Designing a minibinder against a Nonomuraea DUF4158 protein

A tryptophan stands out in this binding site, its broad indole ring surrounded by leucines and phenylalanines, with charged residues nearby. It belongs to the target, a DUF4158 domain-containing protein from Nonomuraea.

Target sequence, possibly a single domain: MARAPDEDELIEHWLLIGKEPDLLIGRADPSKLALALWLKFFAQHGRFPEGRSELPDEVVAFVAAQVKSPPPS

Starting minibinder: MEEEEESEEEEELVEELVRIARESPEESVIARALFEVLQSISKKRLQRLLQRRARRSKDPEERFILIYAGFILRNMSISEMRREVEAAA

Predicted starting complex, target first:
């Protein structure tokens, strides 16, 4: 069972930073959110997620907000 | 892990996949490149090769491509990848 991370963990591990937003912005692929999640999961664990149970709803929502509304520059 | 069985041919195939994807990192492009590699490398072995290379890559674009390829490999069947090749012909 995946556990809900607190706000500090969300910012530390699941915020798109550096070149990550640029790699995802402008993509029309239906998998954009999943790619962002896999990118951040890989950065933390050095492997692909085994399944949806490793991606808590709070994490998905946090990343989804970023890919739908990229941070203003 | 037994790394000596991962040949230079396998590494070259993954490098070619990355090279193709850099020009246009789209699902269809990567799916077609994956299909070609799958003629020589099993699905499970290829997933491991993608993960290993992504772990040691210092290039954010290469890591993105490798992770994207791993995602497609997980979520697209070989038949679907073959259709991408046929659609491009």
């Amino acid at each position: 069972m995946a556990r809900a991370p607190d706000e500090d963990e969300l910012i530390e591990h699941w915020l798109l930073i550096g070149k990550e937003p640029d790699l995802l912005i402008g993509r029309a692929d239906p998998s954009k959110l999943a790619l962002a999640l896999w990118l951040k999961f890989f950065a933390q664990h050095g492997r692909f997620p085994e399944g949806r149970s490793e991606l808590p709803d709070e994490v998905v929502a946090f990343v989804a907000a970023q890919v739908k509304s990229p941070p203003p520059s | 892990m037994e790394e000596e069985e991962e040949s230079e041919e396998e590494e070259e195939l993954v490098e070619e996949l990355v090279r193709i994807a850099r020009e246009s990192p789209e699902e269809s492009v990567i799916a077609r490149a994956l299909f070609e590699v799958l003629q020589s490398i099993s699905k499970k072995r290829l997933q491991r090769l993608l993960q290993r290379r992504a772990r040691r890559s210092k290039d954010p674009e290469e890591r993105f491509i490798l992770i994207y390829a791993g995602f497609i490999l997980r979520n697209m069947s070989i038949s679907e990848m073959r259709r991408e090749v046929e659609a491009a012909a």

The 89-residue binder meets the target mainly through its third and fourth helices. All structures here, and all judgments of whether an edit helps, hurts or preserves binding, are computed rather than measured. Each variant is built on, and compared with, the best design so far. Residues are the binder's unless marked as the target's.

Variant 1. With Glu61 to Asp, Tyr68 to Asp, Phe71 to Tyr and Arg74 to Glu, the binder is predicted to bind about as strongly. On helix 4, Asp61 and Asp68 form salt bridges with target Lys19 and Arg27, respectively. These may be offset by lost hydrogen bonds, from Tyr68 to target Arg27 and Asp29 and from Arg74 to the backbone of target Pro49. The starting design stays.

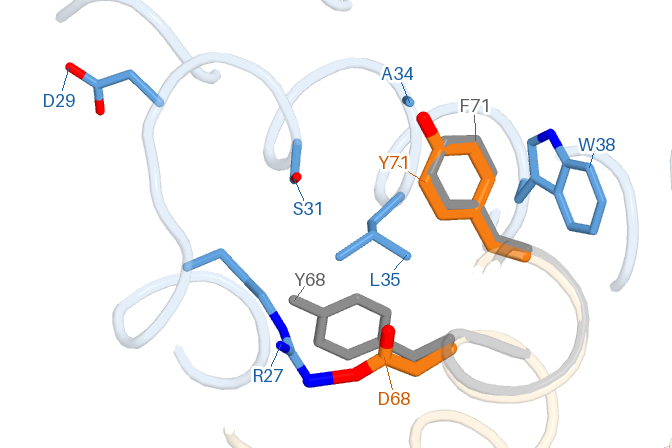
Phe71 to Tyr and Tyr68 to Asp, with old side chains gray, new ones orange, and target residues including Arg27, Leu35 and Trp38 blue. Each close-up shows one of several predicted models, with close polar atoms joined by dashes; the discussion ignores those that don't recur across predictions.

Variant 2. The predicted effect of Glu36 to Pro and Phe71 to Tyr on binding is positive. Tyr71 keeps the old ring's contacts with target Ser31, Ala34, Leu35 and Trp38, while position 36, in helix 2, has no lasting contact before or after. Leu50 newly meets target Phe48, but it also does in variant 1, so the contacts leave the gain unexplained. Both edits carry forward.

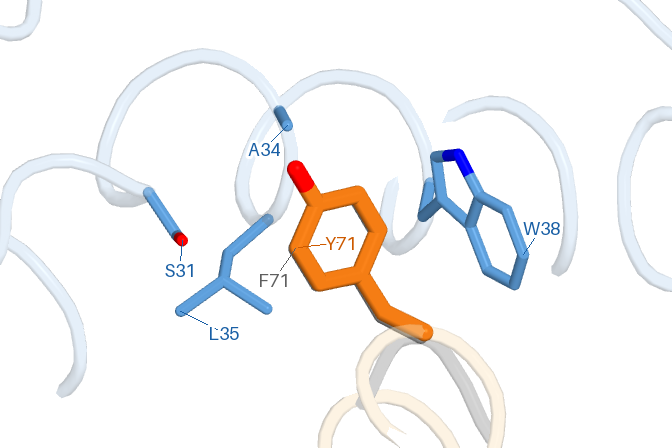
Phe71 to Tyr beside target Ser31, Ala34, Leu35 and Trp38.

Variant 3. Once Pro25 to Gly, Pro60 to Leu, Arg63 to Gln and Tyr68 to Asn are in the sequence, predicted affinity is higher. Leu60 reaches target Leu23 as well as Lys19, Gln63 grazes target Phe42, and Gly25 keeps its loop's backbone hydrogen bond to target Arg27. Asn68 gives up the tyrosine's hydrogen bonds but still touches target Leu35. Extra hydrophobic packing may be the benefit, though no edit is isolated. All four are kept.

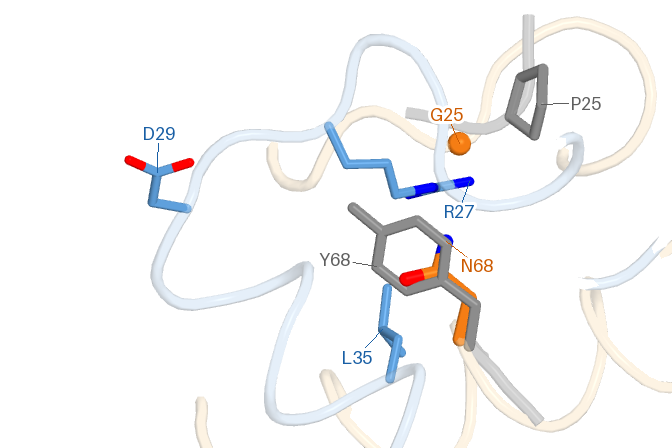
Tyr68 to Asn and Pro25 to Gly near target Arg27, Asp29 and Leu35.

Variant 4. After Arg55 to Trp and Gln63 to Trp, modelled binding moves sharply downward. In the best design so far, Arg55 on helix 3 lies against target Phe42 and hydrogen-bonds to the backbone of target Gly46. With position 63 also near that phenylalanine, two indoles may crowd it, but no reliable bound structure emerges to check this. The edits are dropped.

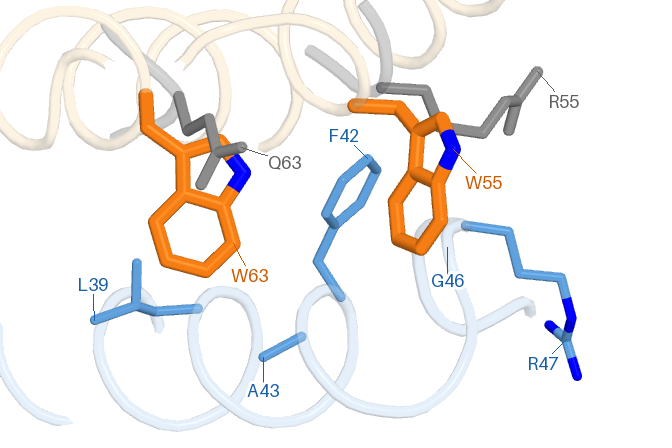
Arg55 to Trp and Gln63 to Trp near target Phe42, Gly46 and Arg47.

Variant 5. Leu50 to Arg with Arg74 to Gln yields a binder expected to grip the target far less firmly. Leu50 ordinarily rests on target Phe48, and Arg74 on target Trp38. Putting a charge into the leucine's oily contact could be costly, although the edits come together and the new complex is too uncertain to read. Neither is kept.

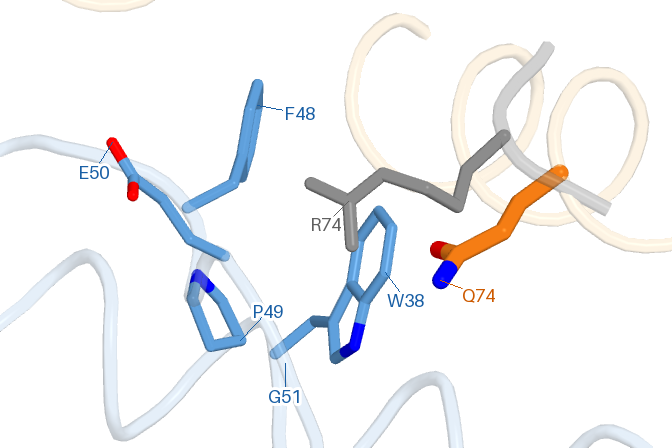
Arg74 to Gln beside target Trp38, Phe48 and Pro49.

Variant 6. Swapping Ile67 to Leu and Asn68 to Asp is predicted to leave a weaker binder. Leu67 touches the same target residues as isoleucine: Trp38, Leu39, Phe42 and Phe48. Asp68 gains a salt bridge to target Arg27, while Leu60 loses target Lys19. Leucine's different branching may fit the hydrophobic cluster less well, but the contacts do not settle the cause. Both edits are discarded.

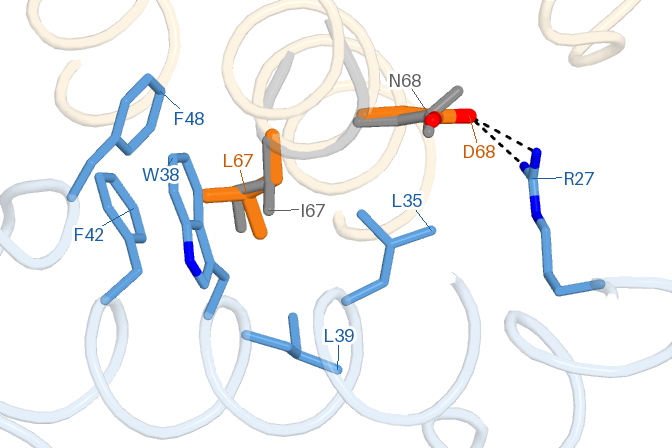
Ile67 to Leu and Asn68 to Asp among target Arg27, Trp38, Phe42 and Phe48.

Variant 7. With Leu60 to Phe and Arg74 to Phe, the binder is predicted to bind less strongly. Phe60 trades target Lys19 for Leu39, and Phe74 stays on target Trp38 without the hydrogen bond to target Pro49. On helix 3, Gln47 and Arg55 lose packing contacts, suggesting that the new rings shift how the binder sits. The best design so far stands.

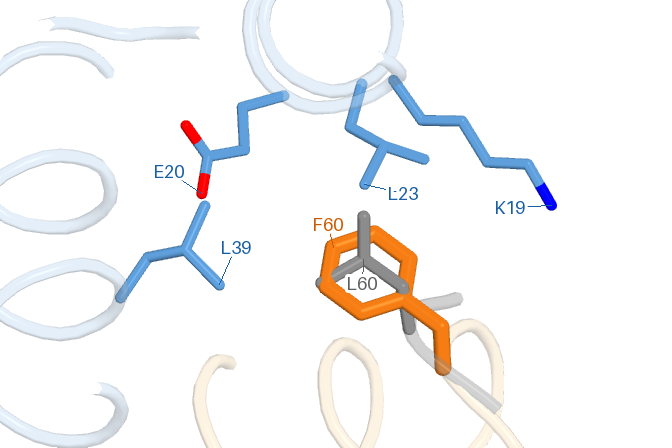
Leu60 to Phe near target Lys19, Leu23 and Leu39.

Variant 8. The computed effect of Gln47 to Asn, Arg55 to Thr, Ile67 to Phe and Arg74 to Leu on binding is strongly negative. The original side chains all touch the target's aromatic cluster of Trp38, Phe42 and Phe48. Shortening three while enlarging Ile67 may spoil the fit, but there is no trustworthy structure and no single edit can be blamed. None carries forward.

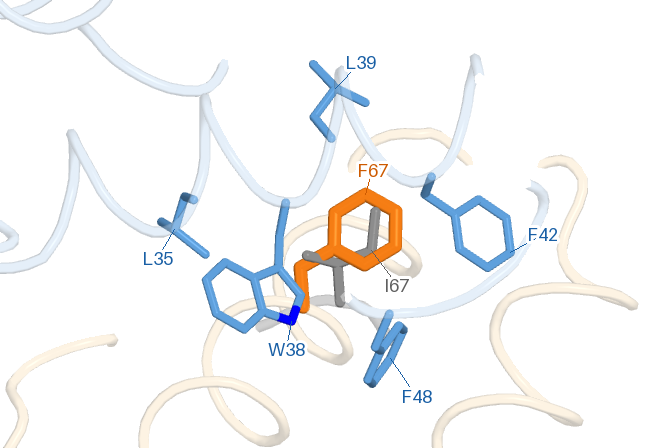
Ile67 to Phe among target Trp38, Leu39, Phe42 and Phe48.

Variant 9. Once Gly25 to Lys and Ala54 to Trp are in place, expected affinity is much lower. Lys25 preserves the backbone hydrogen bond to target Arg27. Trp54 reaches target Ala43 in addition to Phe42, but neighbouring Arg55 loses its packing against target Phe42 and Gly46. The indole may be too large for a spot that suits a methyl group. The pair is dropped.

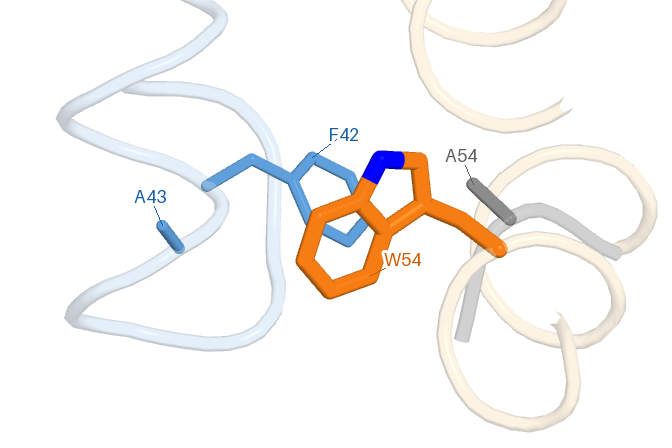
Ala54 to Trp beside target Phe42 and Ala43.

Variant 10. After Gln51 to Glu and Arg74 to Gly, modelled binding moves neither clearly up nor down. Like glutamine, Glu51 on helix 3 lies against target Arg47 and Phe48 and hydrogen-bonds to the latter's backbone. Gly74 loses the arginine's contacts with target Trp38 and Pro49, so either these matter little or Glu51 compensates. Neither edit is adopted here.

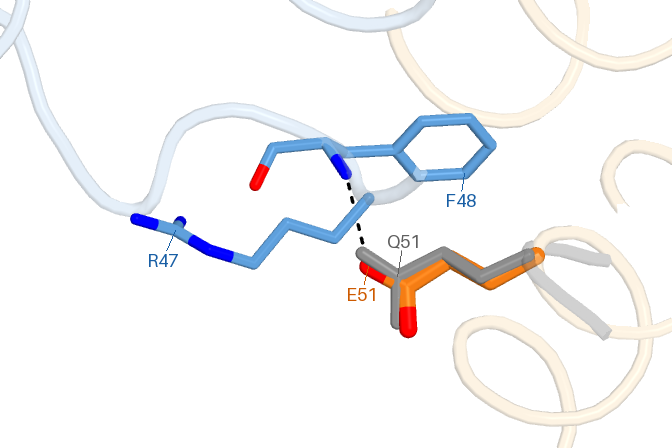
Gln51 to Glu beside target Arg47 and Phe48.

Variant 11. Combining Gln51 to Glu, Arg55 to Phe, Phe64 to Tyr and Leu66 to Val yields a binder predicted to grip about as firmly. On helix 4, Tyr64 adds a hydrogen bond to target Arg27 but loses target Leu39. Phe55 only brushes target Phe42 and lacks the hydrogen bond to target Gly46, while positions 51 and 66 keep their contacts. Gains and losses may cancel, and the variant is set aside.

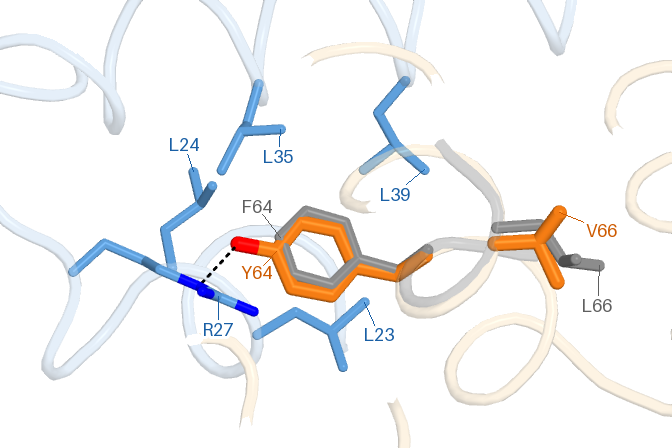
Phe64 to Tyr and Leu66 to Val with target Leu23, Leu24, Arg27 and Leu35.

Variant 12. Swapping Asn68 to Asp and Arg74 to Lys is expected to leave a roughly equal binder. Lys74 stays on target Trp38 and hydrogen-bonds to the backbone of target Glu50 instead of Pro49. Asp68 again pairs with target Arg27 without an overall gain, perhaps because the salt bridge barely repays the cost of stripping water from its charges. The edits are not kept.

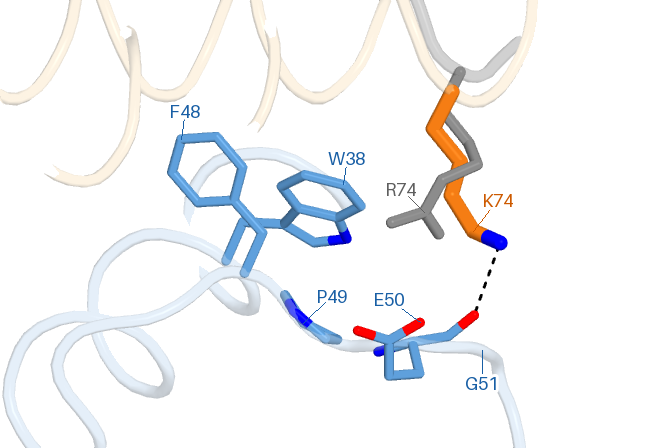
Arg74 to Lys near target Trp38, Pro49 and Glu50.

Variant 13. With Leu50 to Val and Leu60 to Val, the binder is predicted to bind less strongly. Val50 still touches target Phe48, and Val60 target Lys19 and Leu23. Glu27 gains a hydrogen bond to target Ser31, but Gln47, Arg55 and Phe64 all lose some packing. Valine is shorter and less suited to helices than leucine, which may loosen the interface. Both leucines stay.

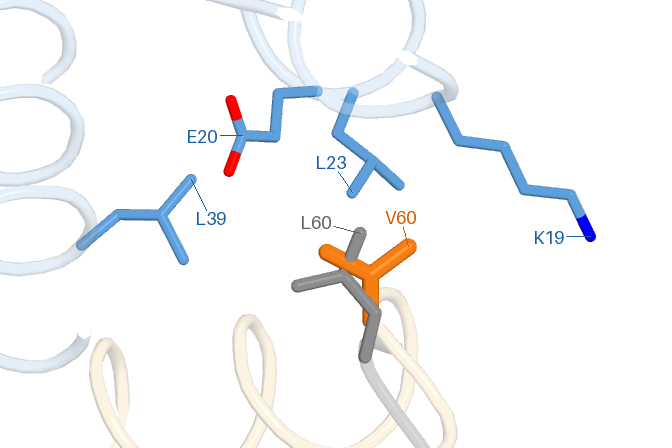
Leu60 to Val near target Lys19 and Leu23.

Variant 14. The predicted effect of Gly25 to Trp and Ala54 to Phe on binding is negative. Trp25 exchanges the backbone hydrogen bond for packing against target Arg27 and Leu35. Phe54 touches target Leu39 as well as Phe42, but Ile67 loses target Phe42 and Phe64 loses target Arg27. As in variant 9, added bulk seems to displace existing contacts. Both edits are discarded.

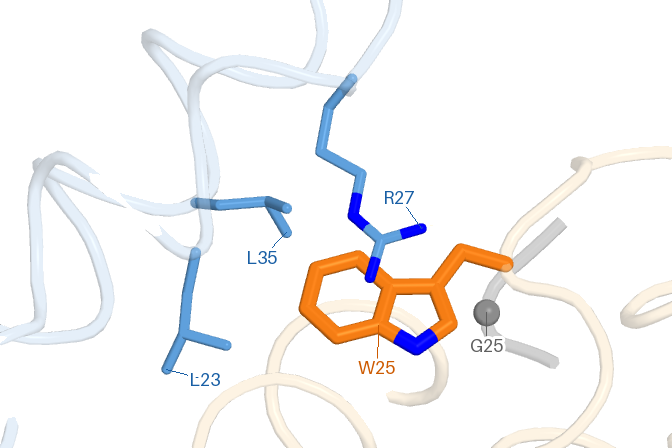
Gly25 to Trp near target Leu23, Arg27 and Leu35.

Variant 15. Once Gln51 to Glu and Asn75 to Ala are in the sequence, computed affinity is higher. The contacts do not show why: Glu51 keeps those of glutamine, and position 75 has no lasting contact either way. A negative charge may complement target Arg47, and alanine may steady helix 4. Glu51 also appears in the neutral variants 10 and 11, and neither edit is tested alone. Both carry forward.

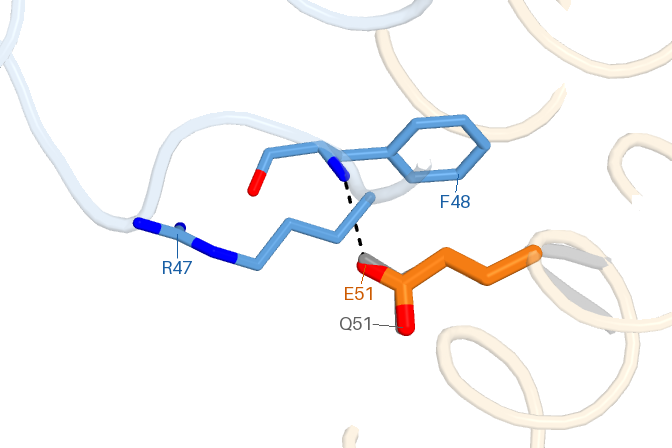
Gln51 to Glu with target Arg47 and Phe48.

Variant 16. After Lys43 to Arg, Gln47 to Arg, Arg74 to Ser and Ile78 to Thr, modelled binding stays about level. The binder's new Arg47 hydrogen-bonds to the backbone of target Phe48 and Pro49, while Ser74 gives up such bonds to target Pro49 and Glu50. One hold on this loop may replace another. Positions 43 and 78 form no persistent contacts, and no edit is kept.

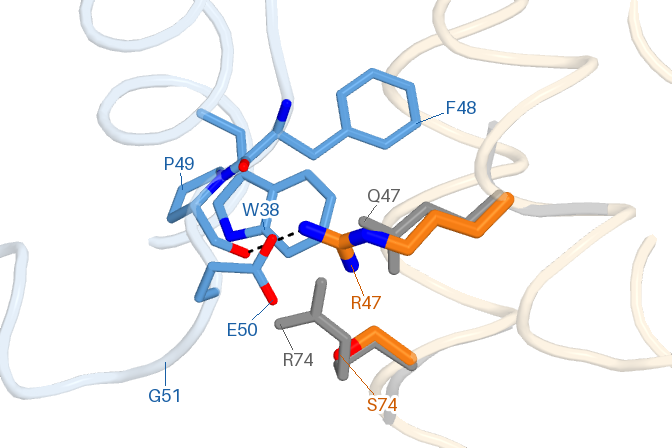
Gln47 to Arg and Arg74 to Ser near target Trp38, Phe48, Pro49 and Glu50.

The overall best is variant 15, with a confidently modelled interface and far better predicted binding than the start. It carries Pro25 to Gly, Glu36 to Pro, Gln51 to Glu, Pro60 to Leu, Arg63 to Gln, Tyr68 to Asn, Phe71 to Tyr and Asn75 to Ala.

Final sequence: MEEEEESEEEEELVEELVRIARESGEESVIARALFPVLQSISKKRLQRLLERRARRSKDLEEQFILINAGYILRAMSISEMRREVEAAA

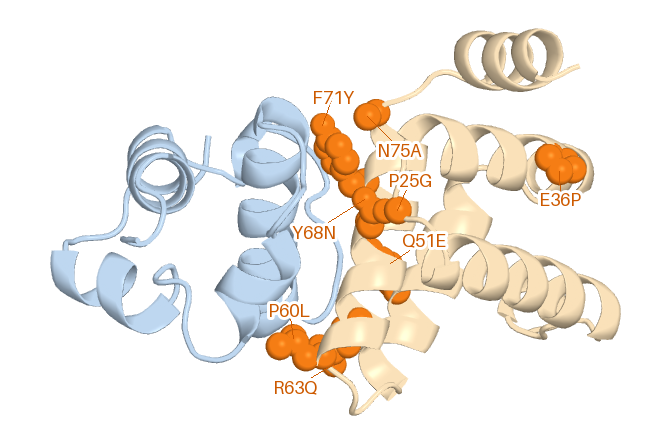
The whole final complex, with the target pale blue, the binder pale orange and side chains that differ from the start as orange spheres.

The predictions favor a binder that covers this target's hydrophobic face with closely fitted side chains. On helix 4, that means leucine at 60 against target Leu23, an aromatic ring at 64 among the target's leucines, isoleucine at 67 in the aromatic cluster, and tyrosine at 71 against target Trp38. On helix 3, they favor leucine at 50 on target Phe48, a small residue at 54 against target Phe42, and Glu51 and Arg55 hydrogen-bonding to the target's loop backbone. Position 68 accepts a small polar residue, and Arg74 appears replaceable in some combinations.

They disfavor variants with large rings at 54, substitutes for Ile67, or arginine or valine at 50, although each of these comes with other edits. Variants that add salt bridges to target Arg27 or Lys19 show no predicted gain, so any new contact is best weighed against the packing and hydrogen bonds lost alongside it.